# Swapping nanobody residues against a Mycobacterium tail terminator

Target, the tail terminator from Mycobacterium: MTIPILGTPSAYRLTRNYFLAECPARGWPTNFEQRVPDPLPSGRRFWTCELLNTVKPLRFTSSQLLQLRYYDPNGARAEQIAFDAWELWQVMPSFGLVQDVEHAGGPTSQKDPDYPDLERYVITAWVTVVNTNPVITP

Starting binder, a nanobody (VHH): QVQLQESGGGLVQAGGSLRLSCAASGTSFIVLSMGWYRQAPGKEREFVATISFLGYTNYADSVKGRFTISRDNAKNTVYLQMNSLKPEDTAVYYCAVTLFTDDYNIYWGQGTQVTVSS

Backbone model:
């Protein structure tokens, strides 16, 4: 008998699935990937989200630093949606697989030099997830 | 592992109303999105309405103003109030949910028949 290895849920995937469930009813775009889509979606509004760091202060949890980015050609709309997105993110369910969502930075306007015609807002947060039971191994 | 139980379908006269229900059971995860889709004979399954975990709603243009979606998070149940029904609303209505997990997950009910006679 081997001791089971606990699985670490992806905070990126949890955040993406949460936003994809909440975005449509708000009229927010549902392009939400790790990289800027190519080609750009119609309307040139989309999200990116990147894992910047992971720490494991405890055996059964991990804290994953995510940077959420919102792109929009309209600056006033981008600012409003970015602030509303932080409100949405901080109320992501905080039991079961997610223990906490802790603000680390933003919303802050940070232009992407590769897309000068787009505004970009950036929000950074630590998402603490609870390790899951192992899957059956071969 | 999630089971969806739909109810409330049936036969109704044009202009009438029906209320569909769908209860989700058997999960240890939070139910994120809940919604309704429909499929008429010979047609593709189409979106009708969704409601997010936080209560925000989205509707197909064809049902806006006539249908109202709501949910009871304590019961993991979604409702579709269908008013001013038309013969073109005739279809099998399917409940769909997503769970708060790090995998792709859409779960479907077995469907309930709605028939609107003229």
């Amino acid at each position: 008998m081997t001791i089971p290895i606990l699985g670490t849920p992806s905070a990126y995937r949890l955040t993406r699935n949460y936003f994809l469930a909440e975005c449509p009813a708000r009229g927010w775009p549902t392009n939400f990937e790790q990289r800027v889509p190519d080609p750009l979606p119609s309307g040139r509004r989309f999200w990116t989200c990147e894992l910047l760091n992971t720490v494991k202060p405890l055996r059964f949890t991990s804290s994953q630093l995510l940077q959420l980015r919102y792109y929009d050609p309209n600056g006033a709309r981008a600012e409003q949606i970015a602030f509303d997105a932080w409100e949405l993110w901080q109320v992501m369910p905080s039991f079961g697989l997610v223990q906490d969502v802790e603000h680390a930075g933003g919303p802050t306007s940070q232009k992407d030099p590769d897309y000068p015609d787009l505004e970009r807002y950036v929000i950074t947060a630590w998402v603490t997830v609870v390790n899951t039971n192992p899957v059956i191994t071969p | 592992q999630v089971q969806l139980q739909e109810s409330g379908g049936g036969l109704v006269q044009a202009g009438g109303s029906l209320r569909l229900s769908c209860a989700a059971s058997g999960t240890s995860f939070i139910v994120l999105s809940m919604g309704w889709y429909r499929q008429a004979p010979g047609k593709e399954r189409e979106f009708v309405a969704t409601i997010s975990f936080l209560g925000y709603t989205n509707y197909a243009d064809s049902v806006k103003g006539r249908f109202t979606i709501s949910r009871d998070n304590a019961k993991n149940t979604v409702y579709l109030q269908m008013n001013s029904l038309k013969p073109e609303d005739t279809a099998v209505y399917y409940c769909a949910v997503t769970l708060f997990t790090d995998d792709y997950n859409i779960y479907w009910g077995q469907g309930t028949q709605v028939t609107v006679s003229s």

The site had a hydrophobic patch formed by target L14, Y18 and residues from L88 to V98. Beside it ran a helical stretch, with target R13 and N17 at one end and E22, A25 and R26 at the other.

All structures here were predicted, and every binding outcome was computed from them rather than measured. Numbering is sequential along each chain, not by an antibody scheme. Each mutant was made from, and compared with, the incumbent, meaning the best binder so far.

## 1. I30Y/Y56Q/F100W

In the starting binder, I30 touched target P93 and F95, Y56 lay against target R26, and F100 sat among target L14, M92, P93 and V98. The swaps were predicted to impair binding severely.

No reliable pose emerged, so the new contacts were unknown. Tryptophan may have been too bulky for the hydrophobic patch, though no swap was tested alone.

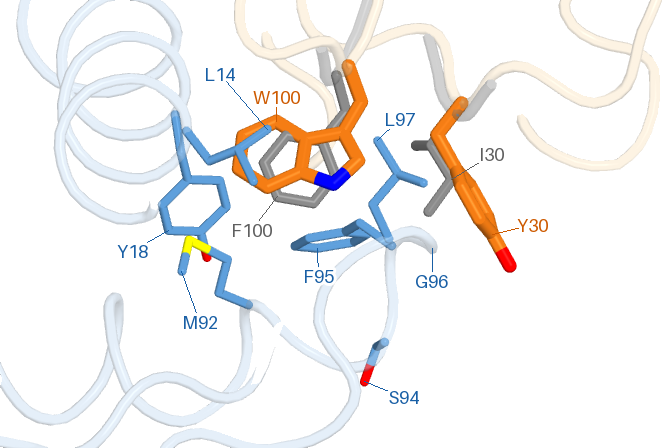
F100W and I30Y near target L14, Y18, M92 and F95, with old side chains gray, new ones orange and target residues blue. Only one of the repeated predictions is pictured each time, with dashes for its possible hydrogen bonds; the text follows the consensus of the predictions, so the two can differ.

## 2. L54I/T57I/F100L/D102S

L54 made a backbone hydrogen bond to target E22, T57 grazed target A25, F100 occupied the patch, and D102 hydrogen-bonded to the backbone of target S10. Predicted binding was heavily impaired.

The binder could not be placed with confidence. Losing both an aromatic ring and a carboxylate plausibly loosened CDR3.

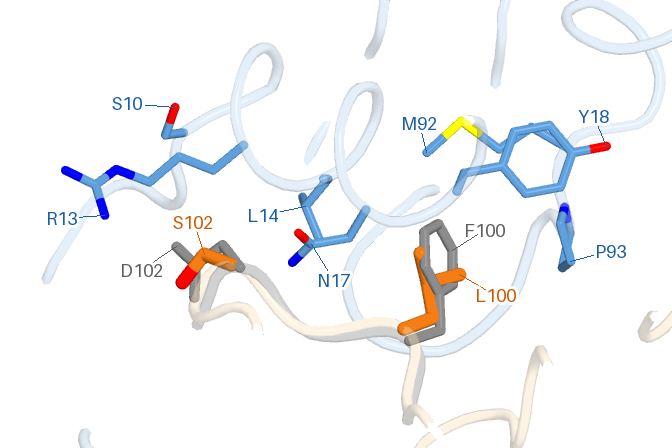
F100L and D102S beside target S10, R13, L14 and M92.

## 3. L32Y/S52H/T101R/D102L

L32 rested on target Y18 and A21, and S52 hydrogen-bonded to target E22. The backbones of T101 and D102 bonded to target N17 and R13, respectively. This set was predicted to impair binding greatly.

The pose was uncertain. Larger residues at 32 and 52 might have crowded the helix, while a more positive CDR3 may have suited target R13 poorly.

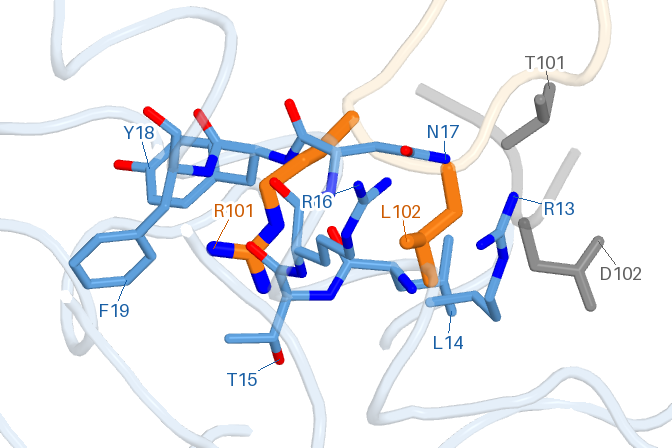
D102L and T101R, laid onto the earlier design's pose, near target R13, L14 and N17.

## 4. Y56L/D102E

Y56 leaned on target R26, while D102 touched target P9, S10, R13 and L14. The pair was predicted to improve binding and became the incumbent.

E102 kept the hydrogen bond to target S10, formed a salt bridge with R13 and bonded through its backbone to N17. L56 touched target A25 and R26. Elsewhere, binder F100 gained target Y18, and binder Y104 gained target L20. Glutamate's extra methylene may have helped its charge reach the arginine, although the two swaps shared the credit.

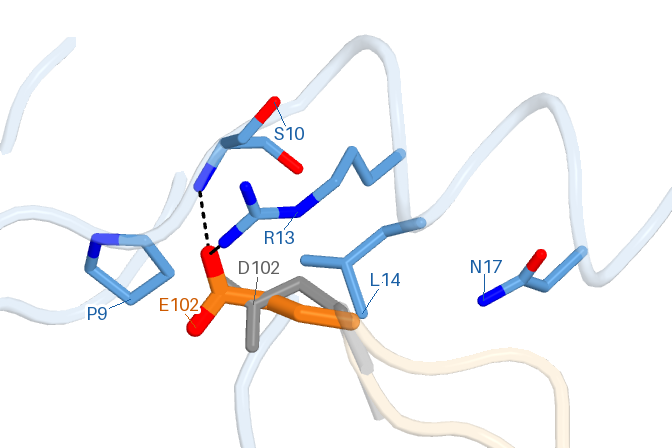
D102E among target P9, S10, R13, L14 and N17.

## 5. L32D/L54F/N58L/E102Y

L32 contacted target Y18 and A21, L54 touched target E22 and V91, N58 now lacked a steady partner, and E102 paired with target R13. The prediction was a large impairment of binding.

No dependable complex resulted. Burying an aspartate where leucine had met a nonpolar surface was one likely cost, and losing the salt bridge another.

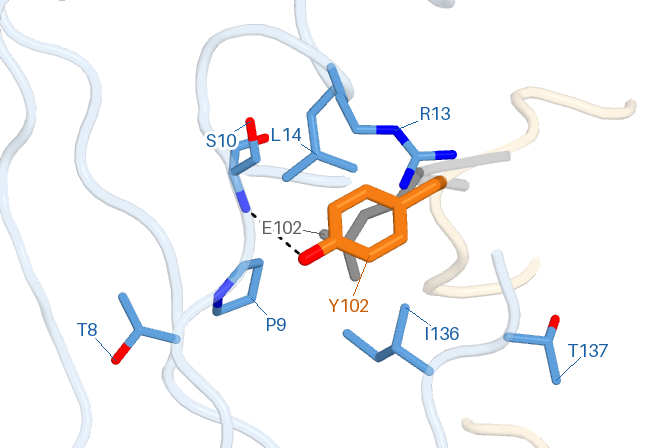
E102Y near target P9, S10, R13 and L14.

## 6. L54F/L56Y/T57S/D103E

L54 lay against target E22 and V91, and L56 against target A25 and R26. T57 brushed target A25, and the D103 backbone bonded to target N17. Binding was predicted to improve, and all four swaps were carried forward.

F54 kept leucine's contacts and added target Y18 and L88, suggesting that the ring filled the hydrophobic surface better. E103 added a salt bridge with target R13, while Y56 and S57 kept their predecessors' partners. Binder T50 and N58 both gained target P24, but binder F29 and F53 lost target L97 and P93, respectively.

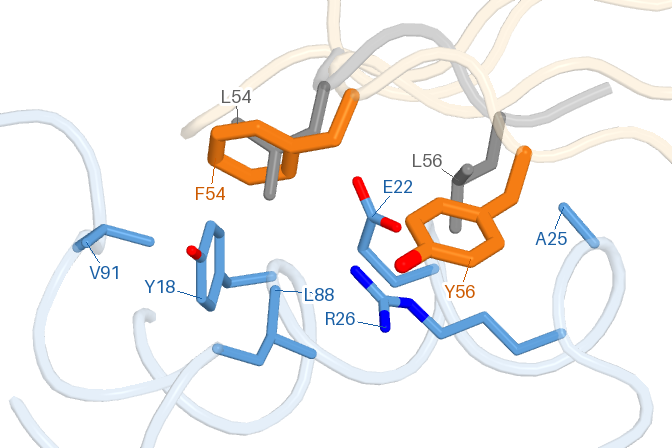
L54F and L56Y with target Y18, E22, A25, R26, L88 and V91.

## 7. Y56W/T101I

Y56 covered target A25 and R26, and T101 hydrogen-bonded to target N17 through its backbone. Predicted binding was essentially unchanged, so the incumbent stayed.

Both new residues kept those contacts. Position 56 apparently had room for a larger ring, and the backbone bond at 101 did not need threonine's hydroxyl.

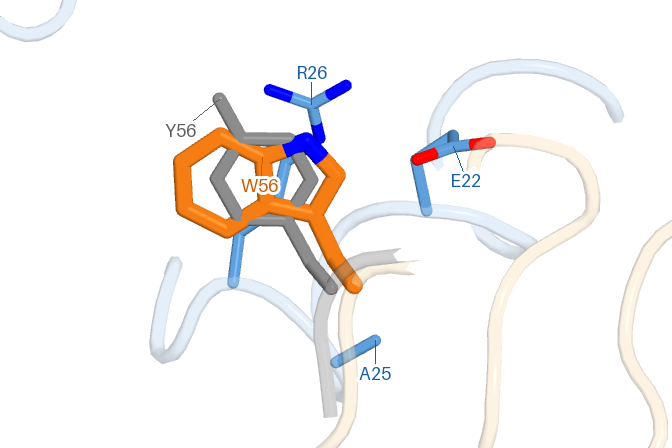
Y56W beside target E22, A25 and R26.

## 8. I30A/F53Y/N105R

I30 touched target F95, the F53 backbone bonded to target E22, and N105 had no lasting contact. This mutant was predicted to improve binding and took over as incumbent.

Y53 kept the backbone bond and reached target F95, which A30 still touched. Binder F29 regained target L97, while R105 found no steady partner. A smaller residue at 30 may have let the neighboring rings settle against the target loop, but the swaps were not separated.

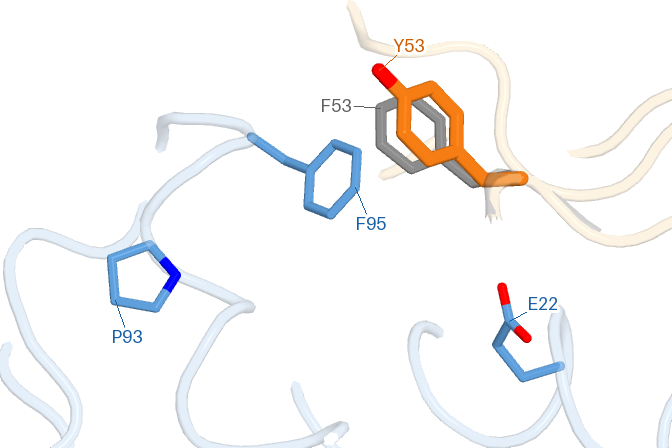
F53Y with target E22, P93 and F95.

## 9. Y56M/E103N/Y104A

In the new incumbent, Y56 lay on target A25 and R26, E103 only skimmed target R13 and N17, and Y104 rested on target N17 and L20. Together the swaps were predicted to impair binding.

M56 kept the same partners and N103 made a backbone bond to target N17, but A104 hardly reached the target. Losing the ring at 104 or the negative charge near target R13 could explain the decline.

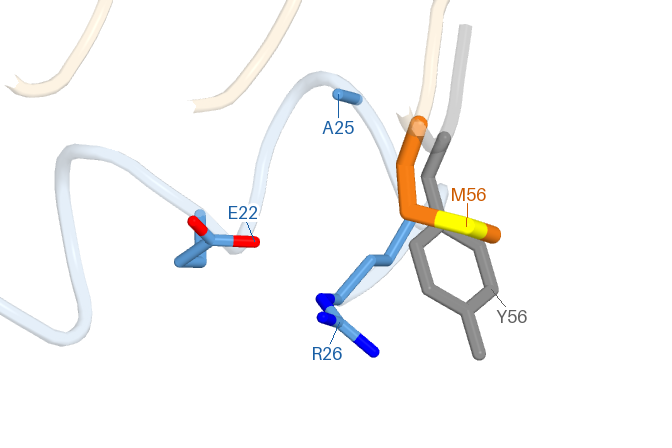
Y56M near target E22, A25 and R26.

## 10. F29L/S57T/T101S

F29 touched target L97, S57 grazed target A25, and T101 held its backbone bond to target N17. Modelled binding was impaired.

L29 had no steady contact, while T57 and S101 behaved like the residues they replaced. Binder L32 and F54 lost target F95, as binder Y53 and F54 gained target P93. The smaller residue at 29 may have let the binder slip along this loop.

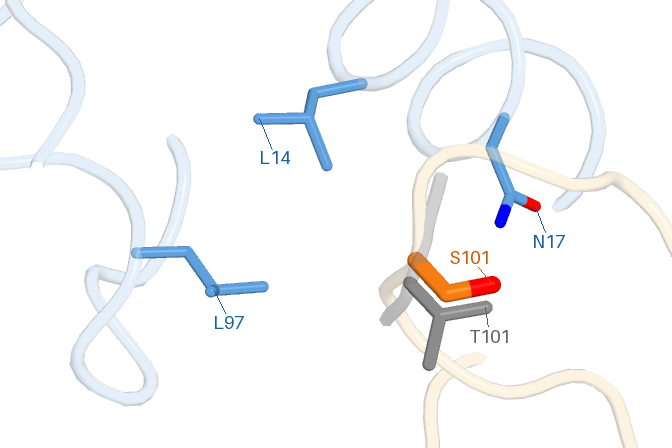
T101S beside target L14, N17 and L97.

## 11. A30W/S33L/E102Y

A30 met target F95, S33 met target A21, and E102 lay along target P9, R13 and L14 while hydrogen-bonding to S10. These larger residues were predicted to impair binding.

W30 and L33 kept the old partners. Y102 made backbone bonds to target R13 and N17 but lost the S10 bond and the packing against R13, suggesting that a ring replaced the carboxylate poorly.

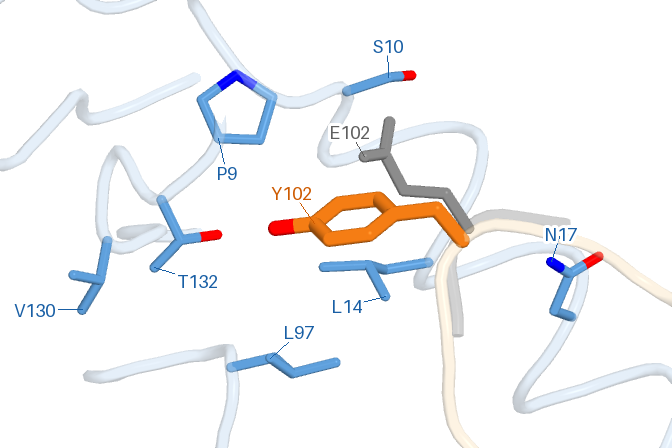
E102Y among target P9, S10, L14, N17 and L97.

## 12. S52L/S57A

S52 hydrogen-bonded to target E22, whereas S57 made only glancing contact with target A25. A severe impairment of binding was predicted.

L52 still touched target E22 but had no hydroxyl to offer it, and binder Y53 lost its backbone bond to the same glutamate. Binder S33 and T50 also came away from target A21 and A25, and A57 had no steady contact. Stripping a carboxylate of its hydrogen bonds and covering it with leucine was probably the main cost.

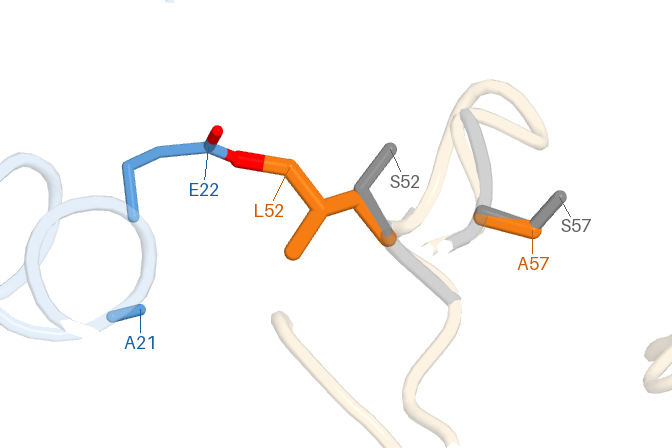
S52L and S57A near target A21 and E22, with the old binder laid onto the new pose.

## 13. Y53F/F54L/S57T

Y53 touched target F95 and bonded to E22, F54 spanned target E22, L88, V91 and F95, and S57 brushed target A25. Restoring the starting residues here was predicted to impair binding sharply.

L54 retained only target V91, and binder F53 and L32 both lost target F95. Leucine seemed too small to cover the surface that the ring had spanned.

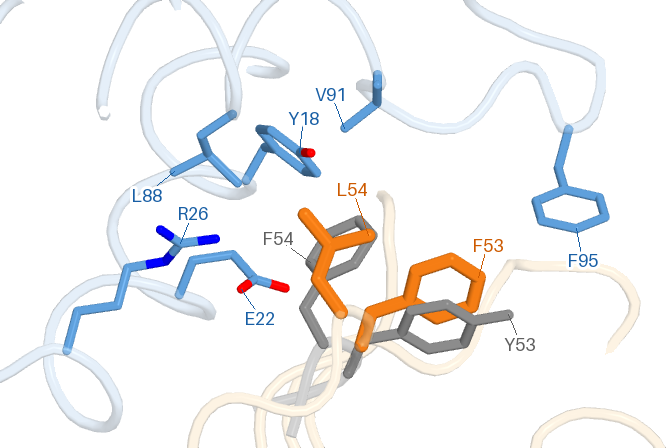
F54L and Y53F with target E22, L88, V91 and F95.

## 14. S33L/F100N

S33 touched target A21, and F100 was surrounded by target L14, Y18, M92, F95, L97 and V98. Binding was predicted to be greatly impaired.

N100 traded all that packing for a hydrogen bond to the backbone of target P93, and binder L32 and Y53 lost target F95. L33 still touched target A21 and had appeared in the milder mutant 11, so a polar amide in the hydrophobic patch was the likelier cause.

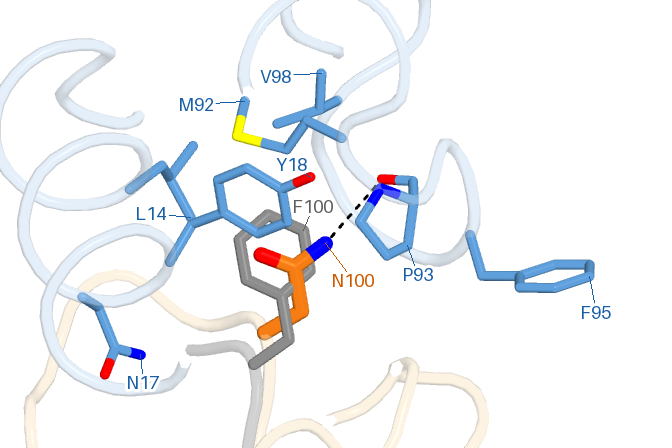
F100N among target L14, Y18, M92, P93, F95 and V98.

## 15. Y53F/F54L/S57T/E103D

Y53 and F54 both contacted target E22 and F95. S57 barely reached target A25, and E103 skimmed target R13 and N17. The combination was predicted to impair binding strongly.

F53 kept target F95 this time, but L54 packed only against target E22, and T57 and D103 remained marginal. Reduced packing and a lost backbone bond at 54 were shared with mutant 13, pointing to F54L without isolating it.

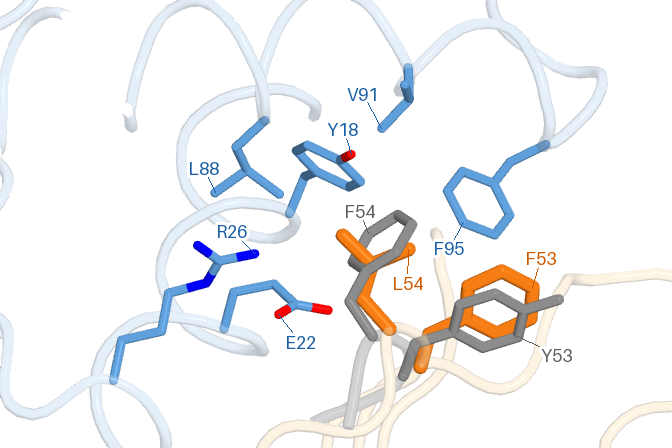
F54L and Y53F beside target Y18, E22, L88, V91 and F95.

## 16. S52H/F54Y/F100I/E102V

S52 and E102 hydrogen-bonded to target E22 and S10, respectively, while F54 and F100 covered the hydrophobic patch. Computed binding was badly impaired.

Without a trustworthy pose, contacts could not explain the result. Disturbing polar and hydrophobic anchors together presumably left too little to orient the binder.

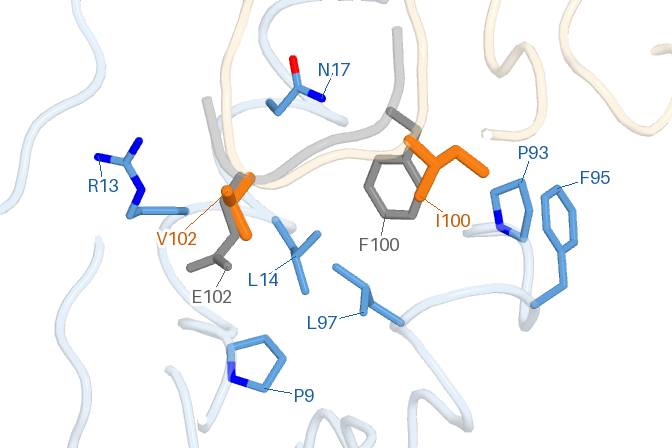
F100I and E102V near target P9, R13, L14, F95 and L97.

## 17. L32A/E102P

L32 sat against target Y18, A21 and F95, and E102 engaged target P9, S10, R13, L14 and N17. These swaps were predicted to impair binding by a wide margin.

A32 only grazed target A21. P102 touched target L14 and L97 and kept the N17 backbone bond, but lost the bond to S10. Binder F100 also lost target L14, M92 and V98. Alanine probably left a gap, and proline may have bent CDR3 enough to unseat F100.

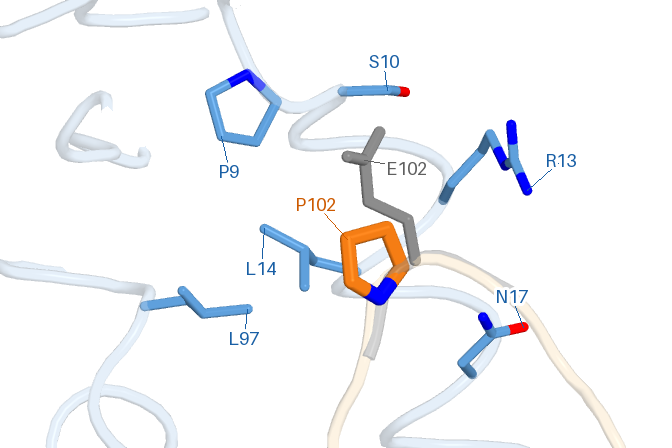
E102P with target P9, S10, R13, L14, N17 and L97.

## 18. T101S/E103D

T101 bonded through its backbone to target N17, and E103 lightly touched target R13 and N17. The two swaps were predicted to impair binding.

S101 kept its bond, and D103 formed a salt bridge with target R13. However, binder F100 lost target L14, and both the S52 packing and the Y53 backbone bond to target E22 disappeared. The shorter acid may have gained its salt bridge by shifting the binder, though T101S, also present in mutant 10, could have contributed.

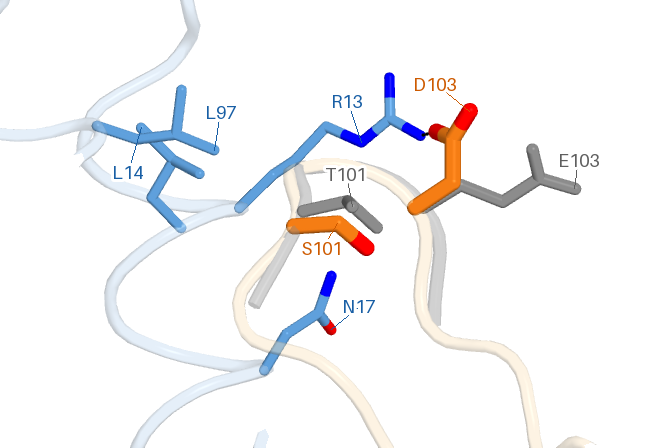
T101S and E103D beside target R13, L14, N17 and L97.

## The best design and what this target wants

Mutant 8 was the best overall, with predicted binding far improved over the start. It carried I30A/F53Y/L54F/T57S/D102E/D103E/N105R.

Final sequence: QVQLQESGGGLVQAGGSLRLSCAASGTSFAVLSMGWYRQAPGKEREFVATISYFGYSNYADSVKGRFTISRDNAKNTVYLQMNSLKPEDTAVYYCAVTLFTEEYRIYWGQGTQVTVSS

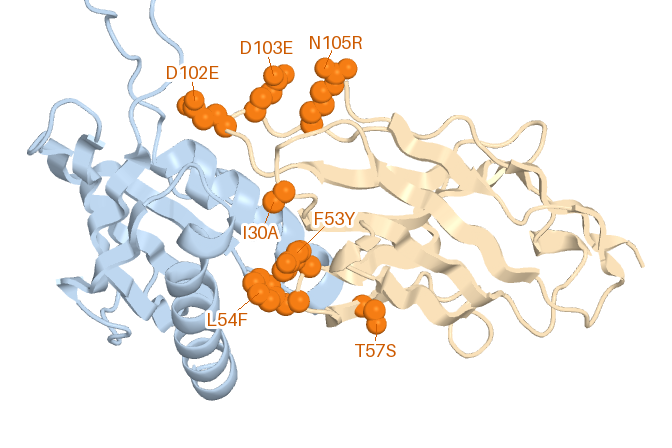
The whole final complex, with the target pale blue, the binder pale orange and side chains that differ from the start as orange spheres.

The predictions favored phenylalanine at binder positions 100 and 54, the first among target L14, Y18, M92 and V98, and the second across target L88, V91 and F95. Binder F29, L32 and Y53 extended that hydrophobic cover. The favored polar anchors were a small hydroxyl at binder 52, which held target E22 together with the Y53 backbone, and glutamate at binder 102, beside target S10 and R13. At the edges, aromatic residues suited binder 56 and 104, with some latitude at 56.

The predictions disfavored mutants that replaced F100, shrank F54, put bulk at 52, exchanged L32 for a small, charged or aromatic residue, or removed the acid at 102. Because swaps always came in groups, each preference remained an inference. A new hydrogen bond or salt bridge did not improve predicted binding when the central packing was lost along the way.